Mutating a minibinder against a VapC toxin

The surface this binder covers is a mostly helical patch, where leucine, methionine, tryptophan and small alanines lie among positively charged side chains and beside a loop. It belongs to a VapC family toxin from a type II toxin-antitoxin system of Acidobacteriota.

Target sequence: MKYLLDTCTISEVTKNSPDRNVVSWYESREETRLYLSVITVGEIERGIYGLPRSRKRTRLEKWFYDEVIPGFHGRILDIGLRTMATWAKLAIDLRKMGIVRPSFDSLLEATSIEHNLILATRNVRNFQQSAATIFNPWDR

The starting minibinder has 75 residues and meets the patch with its second and third helices.

Starting sequence: NLEESISDLKKLIEKIISDGEMTNEEADELLESVVKAVEDYEEYVSSGGSNTEEKKRKVNGLSILAAELIEYFQN

Here is the predicted structure of the unmutated complex.
Amino acid sequence: MKYLLDTCTISEVTKNSPDRNVVSWYESREETRLYLSVITVGEIERGIYGLPRSRKRTRLEKWFYDEVIPGFHGRILDIGLRTMATWAKLAIDLRKMGIVRPSFDSLLEATSIEHNLILATRNVRNFQQSAATIFNPWDR
Amino acid sequence: NLEESISDLKKLIEKIISDGEMTNEEADELLESVVKAVEDYEEYVSSGGSNTEEKKRKVNGLSILAAELIEYFQN
């Protein structure tokens, strides 16, 4: 099975005391089956640049540039035209159902659908009635 | 055709920005225009159209801008 990780999922493994279910799940996966979106990369980078210069920021920069970027080389997915069309169709359907979903969430959802990936996220409530397969690695 | 779809999408984006507001009808039209523009691009390429990289960047850029408008006005 191949997974698209959201920001909270990839960030959890950097914590001092990460959730045991998440770590167990993450370590049991082949690295080649884990994907990121450029959206997630951008969110992490923006979060780091929002921190004042500090040891914490330096450690996060090293983790991001030395581990995340090279570790996901070839598995960081761009937002292409087909993803944008999938997103627009999804957004039309969500509006018909009266569901307000933030565009970053619906873009991740569209990416997972287009590439046949399972979206790994803690925020299952954000993806109610999704056509994507949603997996919460905190559960189990 | 692709040029019409790009023009329609661009004009709708420009109208929404100029108005500073987006109706529910405009939101639906915007999303449908994104779908149409991508579909017309794919047909343009499969029919042997030229300058495909430039047209791809234009359609993609307009589609991303549409997503930003949807996000901005739905909150």
């Amino acid at each position: 099975m191949k997974y698209l990780l959201d920001t909270c999922t990839i960030s959890e493994v950097t914590k001092n005391s990460p959730d045991r279910n998440v770590v167990s799940w993450y370590e049991s996966r082949e690295e080649t089956r884990l994907y990121l979106s450029v959206i997630t990369v951008g969110e992490i980078e923006r979060g780091i640049y929002g921190l004042p210069r500090s040891r914490k920021r330096t450690r996060l920069e090293k983790w991001f540039y030395d581990e995340v970027i090279p570790g996901f080389h070839g598995r960081i997915l761009d937002i292409g035209l087909r993803t944008m069309a999938t997103w627009a169709k999804l957004a039309i359907d969500l509006r018909k159902m009266g569901i307000v979903r933030p565009s970053f969430d619906s873009l991740l959802e569209a990416t997972s659908i287009e590439h046949n990936l399972i979206l790994a996220t803690r925020n299952v409530r954000n993806f109610q009635q999704s056509a994507a397969t949603i997996f919460n690695p905190w559960d189990r | 055709n692709l040029e019409e779809s790009i023009s329609d999408l661009k004009k709708l984006i420009e109208k929404i920005i100029s108005d500073g507001e987006m109706t529910n009808e405009e939101a639906d039209e915007l999303l449908e225009s994104v779908v149409k523009a991508v579909e017309d691009y794919e047909e343009y390429v499969s029919s042997g159209g030229s300058n495909t990289e430039e047209k791809k960047r234009k359609v993609n850029g307009l589609s991303i801008l549409a997503a930003e408008l949807i996000e901005y006005f739905q909150n």

None of these binders was made or assayed, and all structures and outcomes are computed. Mutations are always in the binder, and residues numbered above 75 are always the target's. Each variant is built on and compared with the running best, initially the starting design.

Variant 1. What follows from Ala27→Gly, Leu31→Gln and Ala67→Gln? In helix 2, Ala27 grazes target Arg95, and Leu31 nestles among Trp87, Ala88, Ala91 and Ile92. In helix 3, Ala67 rests on Trp87.

Result: A large predicted loss, with no reliable binding pose. Polar amides probably suit the surface around Trp87 poorly, and glycine may loosen the helix.

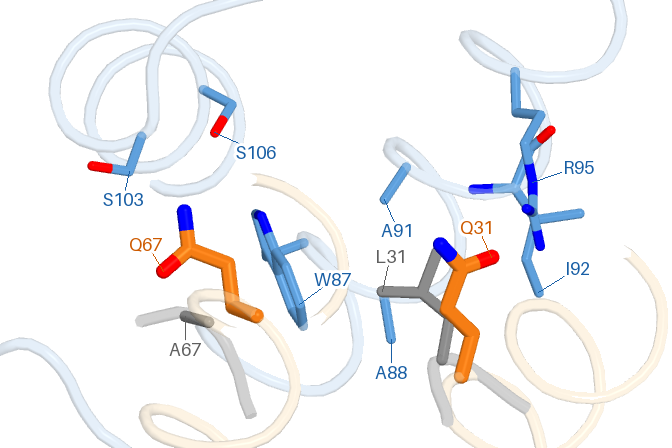
Leu31→Gln and Ala67→Gln near target Trp87, Ala88 and Ile92, with old side chains gray, new ones orange and target residues blue. The close-ups each come from a single predicted structure, whose polar contacts are dashed; a bond that most other predictions lack is treated as absent in the text.

Variant 2. Helix 2 residue Asn24 hydrogen-bonds to target Arg95, Val34 lies against Ala88, and Ile70 in helix 3 meets Trp87. How do Asn24→Lys, Val34→Leu and Ile70→Gln fare?

Result: They are predicted to impair binding severely, and the binder cannot be placed with confidence. Lysine may repel Arg95, leucine may crowd Ala88, and glutamine offers Trp87 a less oily partner.

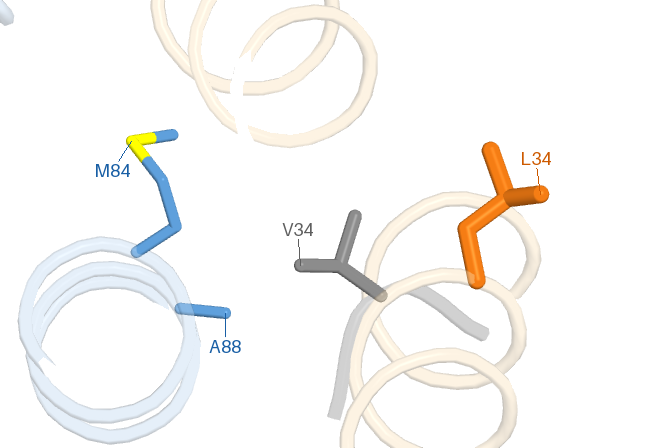
Val34→Leu beside target Met84 and Ala88, with the variant overlaid on the earlier pose.

Variant 3. What about Asn24→Asp with Ser63→Leu, changing the partner of target Arg95 and a helix 3 serine that touches Met84?

Result: The pair is predicted to weaken binding. Asp24 keeps a backbone hydrogen bond and forms a salt bridge with Arg95, and Leu63 still touches Met84, but binder Val59 leaves Leu81. The bulkier leucine may nudge helix 3 away.

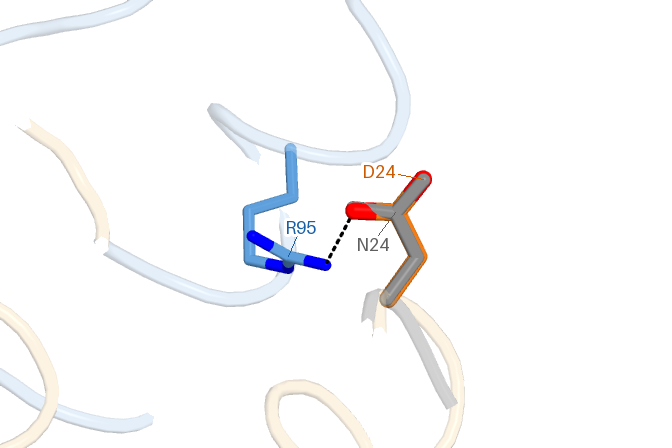
Asn24→Asp beside target Arg95.

Variant 4. Late in helix 2, Tyr41 leans on target Leu81 and Glu42 forms a salt bridge with Arg82. What do Tyr41→His and Glu42→Gln do?

Result: This variant is far less likely to bind, by the model, and has no dependable pose. Histidine probably covers Leu81 less well, and glutamine gives up the charge, though their effects cannot be separated.

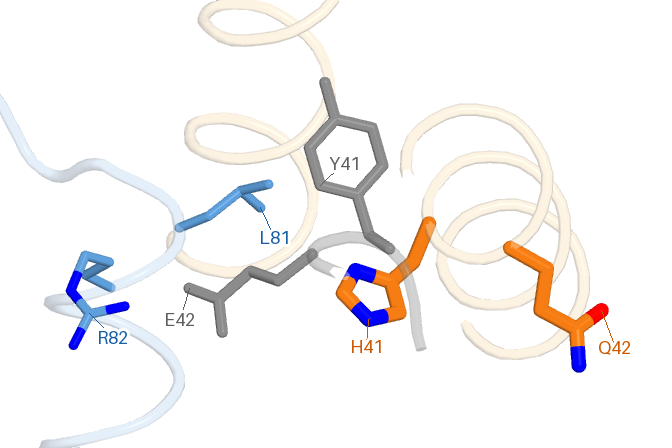
Tyr41→His and Glu42→Gln near target Leu81 and Arg82, overlaid on the earlier pose.

Variant 5. How do Leu31→Ala, Val38→Ile and Val59→Phe compare? Leu31 covers the area around target Trp87, Val38 contacts Leu81 and Ala85, and Val59 reaches Leu81 from helix 3.

Result: Binding is predicted to weaken greatly, leaving the arrangement uncertain. Alanine may open a hollow beside Trp87, while the two larger side chains may compete for room around Leu81.

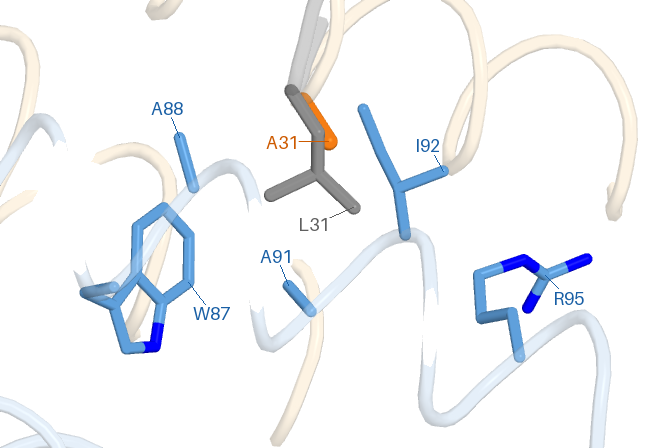
Leu31→Ala facing target Trp87, Ala88, Ala91 and Ile92.

Variant 6. What happens with Leu31→Gly and Ser63→Ala, which trim the side chains lying against target Trp87 and Met84, respectively?

Result: The predicted loss is large, and no convincing complex emerges. Glycine removes the leucine's packing and favors helices poorly. Each variant so far lacking Leu31 fares badly, suggesting that it matters, although it is never changed alone.

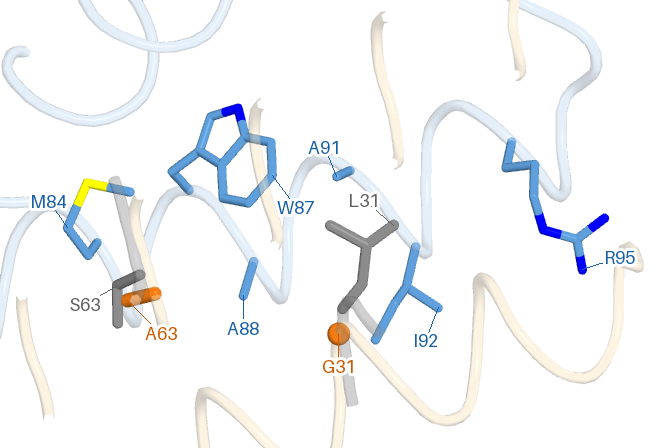
Leu31→Gly and Ser63→Ala near target Met84, Trp87, Ala88 and Ile92.

Variant 7. In helix 3, Lys56 lies along target Leu81 and Ala67 touches Trp87. What comes of Lys56→Glu and Ala67→Leu?

Result: They are predicted to improve binding, and both enter the running best. Glu56 stays against Leu81, while Leu67 reaches Met84, Trp87, Ser103 and Leu107. Fuller packing may contribute, as may an acidic residue near a basic surface, but neither mutation can take the credit alone.

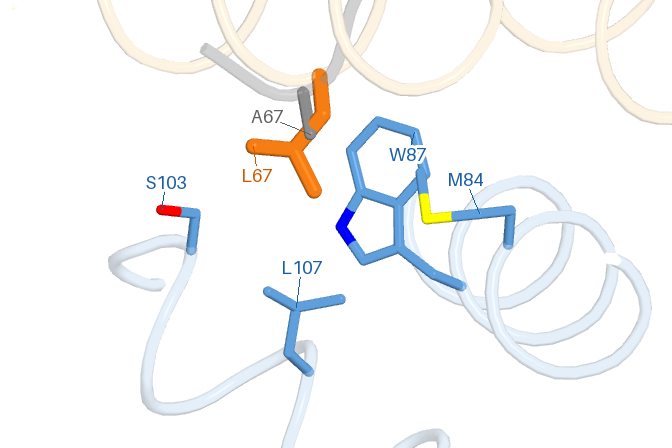
Ala67→Leu among target Met84, Trp87, Ser103 and Leu107.

Variant 8. What is the effect of Asp28→Ile, Glu39→Asp and Ala66→Asn? In helix 2, Asp28 forms a salt bridge with target Arg95 and Glu39 skims Lys89. In helix 3, Ala66 only brushes Trp87.

Result: A large predicted loss. Ile28 rests on Lys96, Asp39 pairs with Arg82, and Asn66 remains marginal. Asn24 loses its backbone hydrogen bond to Arg95, Ile70 leaves Trp87, and Gln74 leaves Val100. The new salt bridge apparently cannot offset this loosening.

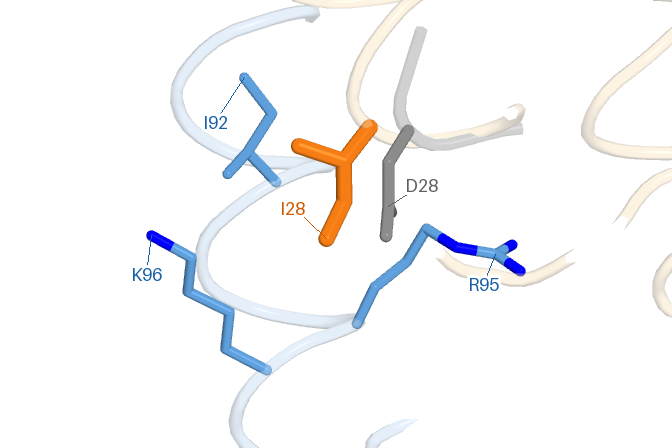
Asp28→Ile near target Ile92, Arg95 and Lys96.

Variant 9. Toward the end of helix 3, Ile70 contacts target Trp87, while Gln74 lies on Val100 and hydrogen-bonds to the Arg101 backbone. How do Ile70→Thr and Gln74→Glu perform?

Result: Predicted binding is about the same, so neither is kept. Thr70 still meets Trp87, and Glu74 trades the loop for packing and a salt bridge with Arg95, perhaps an even exchange.

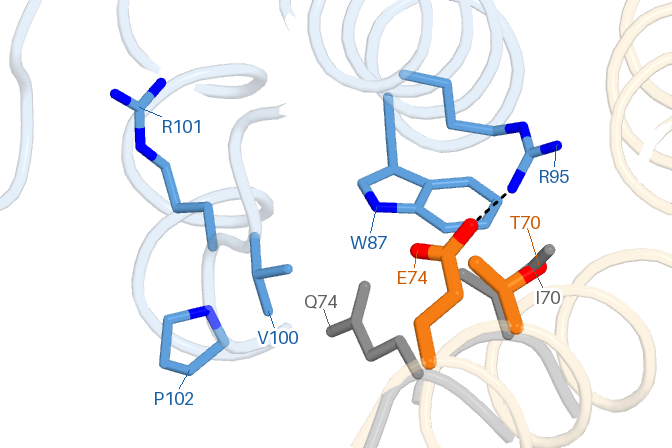
Ile70→Thr and Gln74→Glu near target Trp87, Arg95, Val100 and Arg101.

Variant 10. Where do Asp28→Gly, Val35→Met and Ala66→Gly lead? Asp28 pairs with target Arg95, Val35 in helix 2 fits against Ala88 and Lys89, and Ala66 grazes Trp87.

Result: The combination is predicted to impair binding greatly, with no trustworthy pose. A glycine in each contacting helix may destabilize the binder, and methionine may be too long for the valine's space.

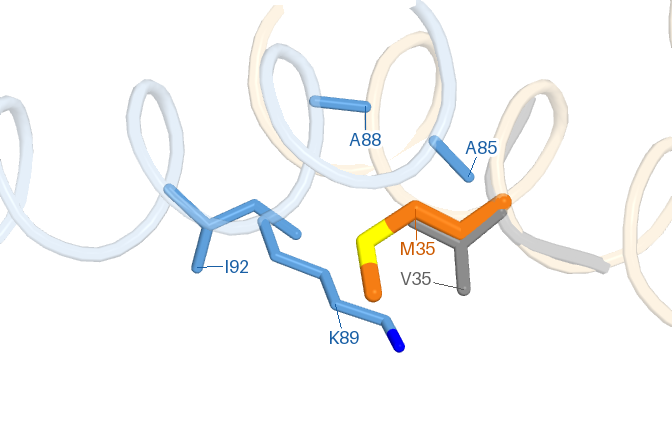
Val35→Met near target Ala88 and Lys89, overlaid on the earlier pose.

Variant 11. Val38 and Tyr41 both press on target Leu81, and Val38 also meets Ala85. What if they change through Val38→Leu and Tyr41→Lys?

Result: By the model, the variant is much less likely to bind, and its placement is unresolved. The fit around Leu81 may depend on a compact valine, an aromatic ring or both, consistent with variants 4 and 5.

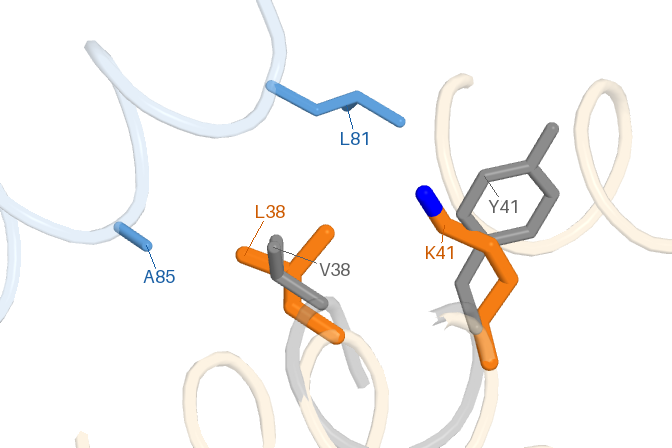
Val38→Leu and Tyr41→Lys beside target Leu81 and Ala85.

Variant 12. What do Asn24→Glu, Glu42→Tyr and Glu71→Gln bring? In the running best, Asn24 hydrogen-bonds to target Arg95, Glu42 only skims Arg82, and Glu71 in helix 3 hydrogen-bonds to the Ser103 backbone.

Result: Little predicted change, and the running best stands. Glu24 forms a salt bridge with Arg95, Tyr42 lies over Leu81 and Arg82, and Gln71 touches and hydrogen-bonds to Ser103. These outer positions seem to accept alternative contacts.

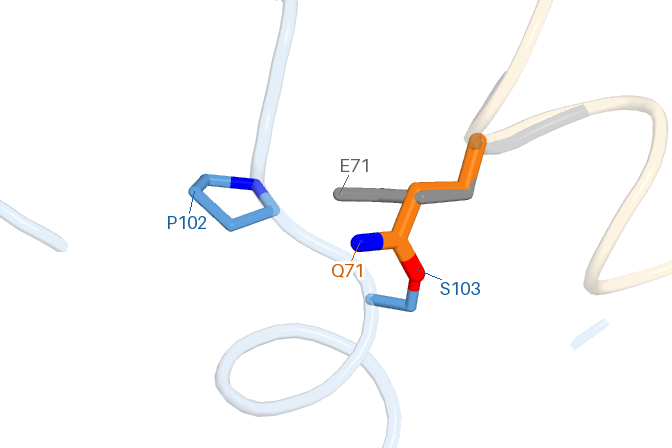
Glu71→Gln beside target Pro102 and Ser103.

Variant 13. Ile17 in helix 1 has no lasting target contact, Glu32 in helix 2 brushes Ile92, and Asn60 in helix 3 sits against Leu81. How do Ile17→Lys, Glu32→Lys and Asn60→Leu fare?

Result: A predicted gain, and all three join the running best. Lys17 stays off the interface and Lys32 still only brushes Ile92, while Leu60 covers Gly80 as well as Leu81. Giving Leu81 a hydrophobic neighbor is a plausible cause, though no variant isolates it.

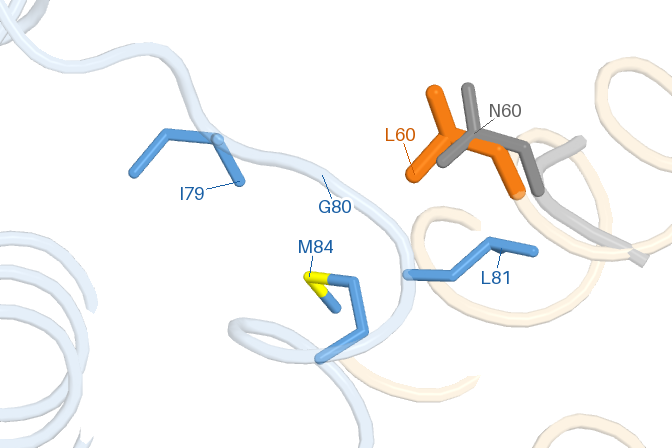
Asn60→Leu near target Ile79, Gly80, Leu81 and Met84.

Variant 14. What follows from Lys36→Val, Lys55→His and Gln74→Met? Neither lysine consistently touches the target, whereas Gln74 engages Val100 and the Arg101 backbone.

Result: Predicted binding hardly moves, and the mutations are set aside. Val36 and His55 gain no lasting contact, and Met74 lacks the hydrogen bond, merely grazing Arg95 and Val100. That loop contact appears dispensable.

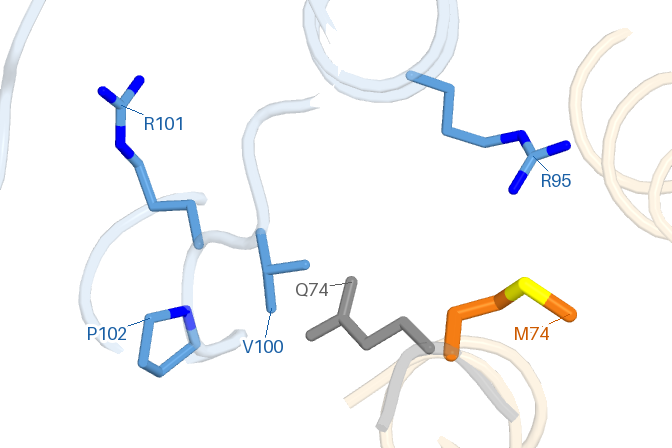
Gln74→Met near target Arg95, Val100 and Arg101.

Variant 15. Val59 rests on target Leu81, and Ala66 scarcely reaches Trp87. What happens when both grow, through Val59→Ile and Ala66→Leu?

Result: The pair is predicted to weaken binding sharply. The binder sits differently, with Leu66 on Met84 and Ala85, and Ile59 almost off Leu81. The original pose may have no room for the extra bulk.

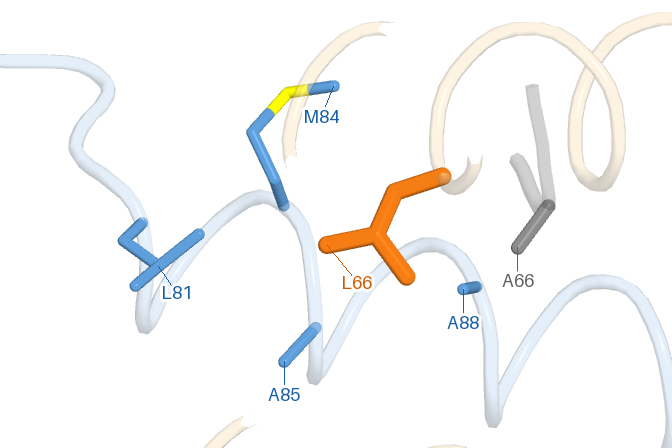
Ala66→Leu near target Met84 and Ala85, with the earlier binder overlaid on the variant's pose.

Variant 16. How do Leu31→Ile and Val35→Ile compare? Leu31 contacts target Trp87, Ala88, Ala91 and Ile92, and Val35 contacts Ala88 and Lys89.

Result: They are predicted to impair binding. Ile35 keeps the valine's partners, and Ile31 keeps all the leucine's except Trp87. Isoleucine branches closer to the backbone than leucine, so shape probably matters here as well as hydrophobicity.

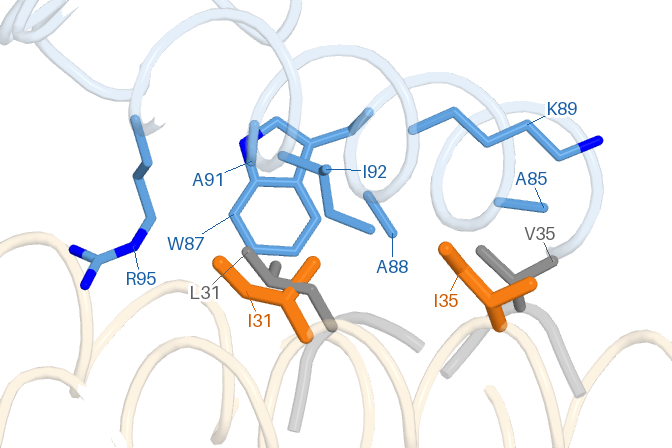
Leu31→Ile and Val35→Ile facing target Trp87, Ala88, Lys89 and Ile92.

Variant 17. Asp19 in helix 1 makes no regular target contact, while Leu67 touches Met84, Trp87, Ser103 and Leu107. What comes of Asp19→Gln with Leu67→Ala?

Result: No appreciable change is predicted, and the running best retains Asp19 and Leu67. Ala67 touches only Trp87, so the contacts do not explain the outcome. Leucine may matter less than its packing suggests, and Lys56→Glu may have contributed to variant 7.

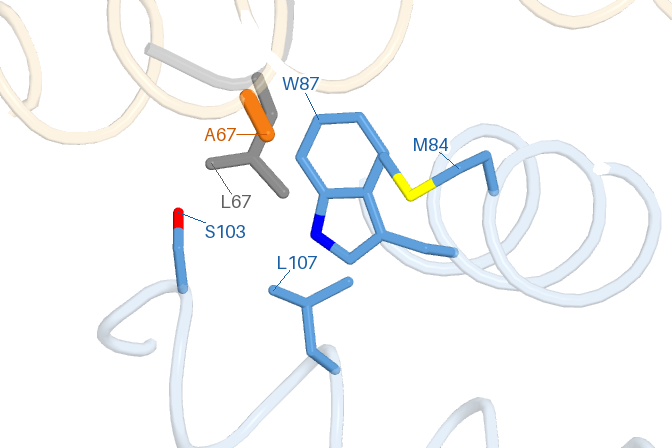
Leu67→Ala among target Met84, Trp87, Ser103 and Leu107.

Variant 18. What do Ala27→Leu and Val35→Asp do, given that Ala27 now rests on target Arg95 and Val35 on Ala88 and Lys89?

Result: A large predicted loss. Leu27 still meets Arg95, and Asp35 forms a salt bridge with Lys89 but leaves Ala88. Leu31 also leaves Ala88, and Asn24 loses a hydrogen bond to Arg95. A charge beside nonpolar Ala88, added bulk at position 27 or both may lift helix 2.

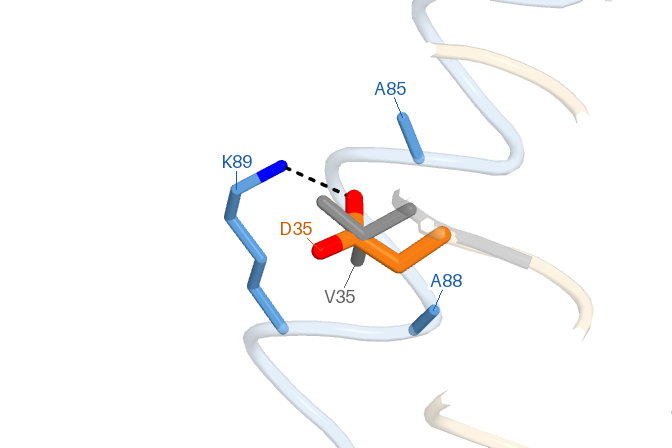
Val35→Asp near target Ala85, Ala88 and Lys89.

The overall best is variant 13, carrying Ile17→Lys, Glu32→Lys, Lys56→Glu, Asn60→Leu and Ala67→Leu. Together these are predicted to strengthen binding greatly over the start, and the interface is modelled with confidence.

Final sequence: NLEESISDLKKLIEKIKSDGEMTNEEADELLKSVVKAVEDYEEYVSSGGSNTEEKERKVLGLSILALELIEYFQN

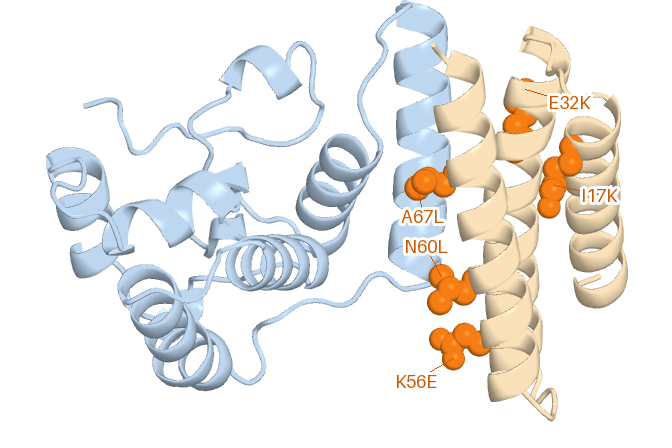
The whole final complex, with the target pale blue, the binder pale orange and side chains that differ from the start as orange spheres.

The predictions favor a closely fitted hydrophobic face along the target's helix, although every lesson comes from mutations made in groups. On binder helix 2, this means leucine at 31 against Trp87 and Ala88, compact valines at 34, 35 and 38 over the target's alanines, and tyrosine at 41 against Leu81. On helix 3, Glu56, Val59 and Leu60 gather around Leu81, small residues suit 63 and 66, and either leucine or alanine serves at 67.

The rim allows more choice at binder positions 24, 42, 70, 71 and 74, with neutral polar or acidic partners appearing to suit target Arg95. The predictions argue against glycine in the contacting helices, small or polar replacements for Leu31, a charge at 35, and added bulk where the helices already sit close. A new salt bridge is not expected to repay the loss of central packing.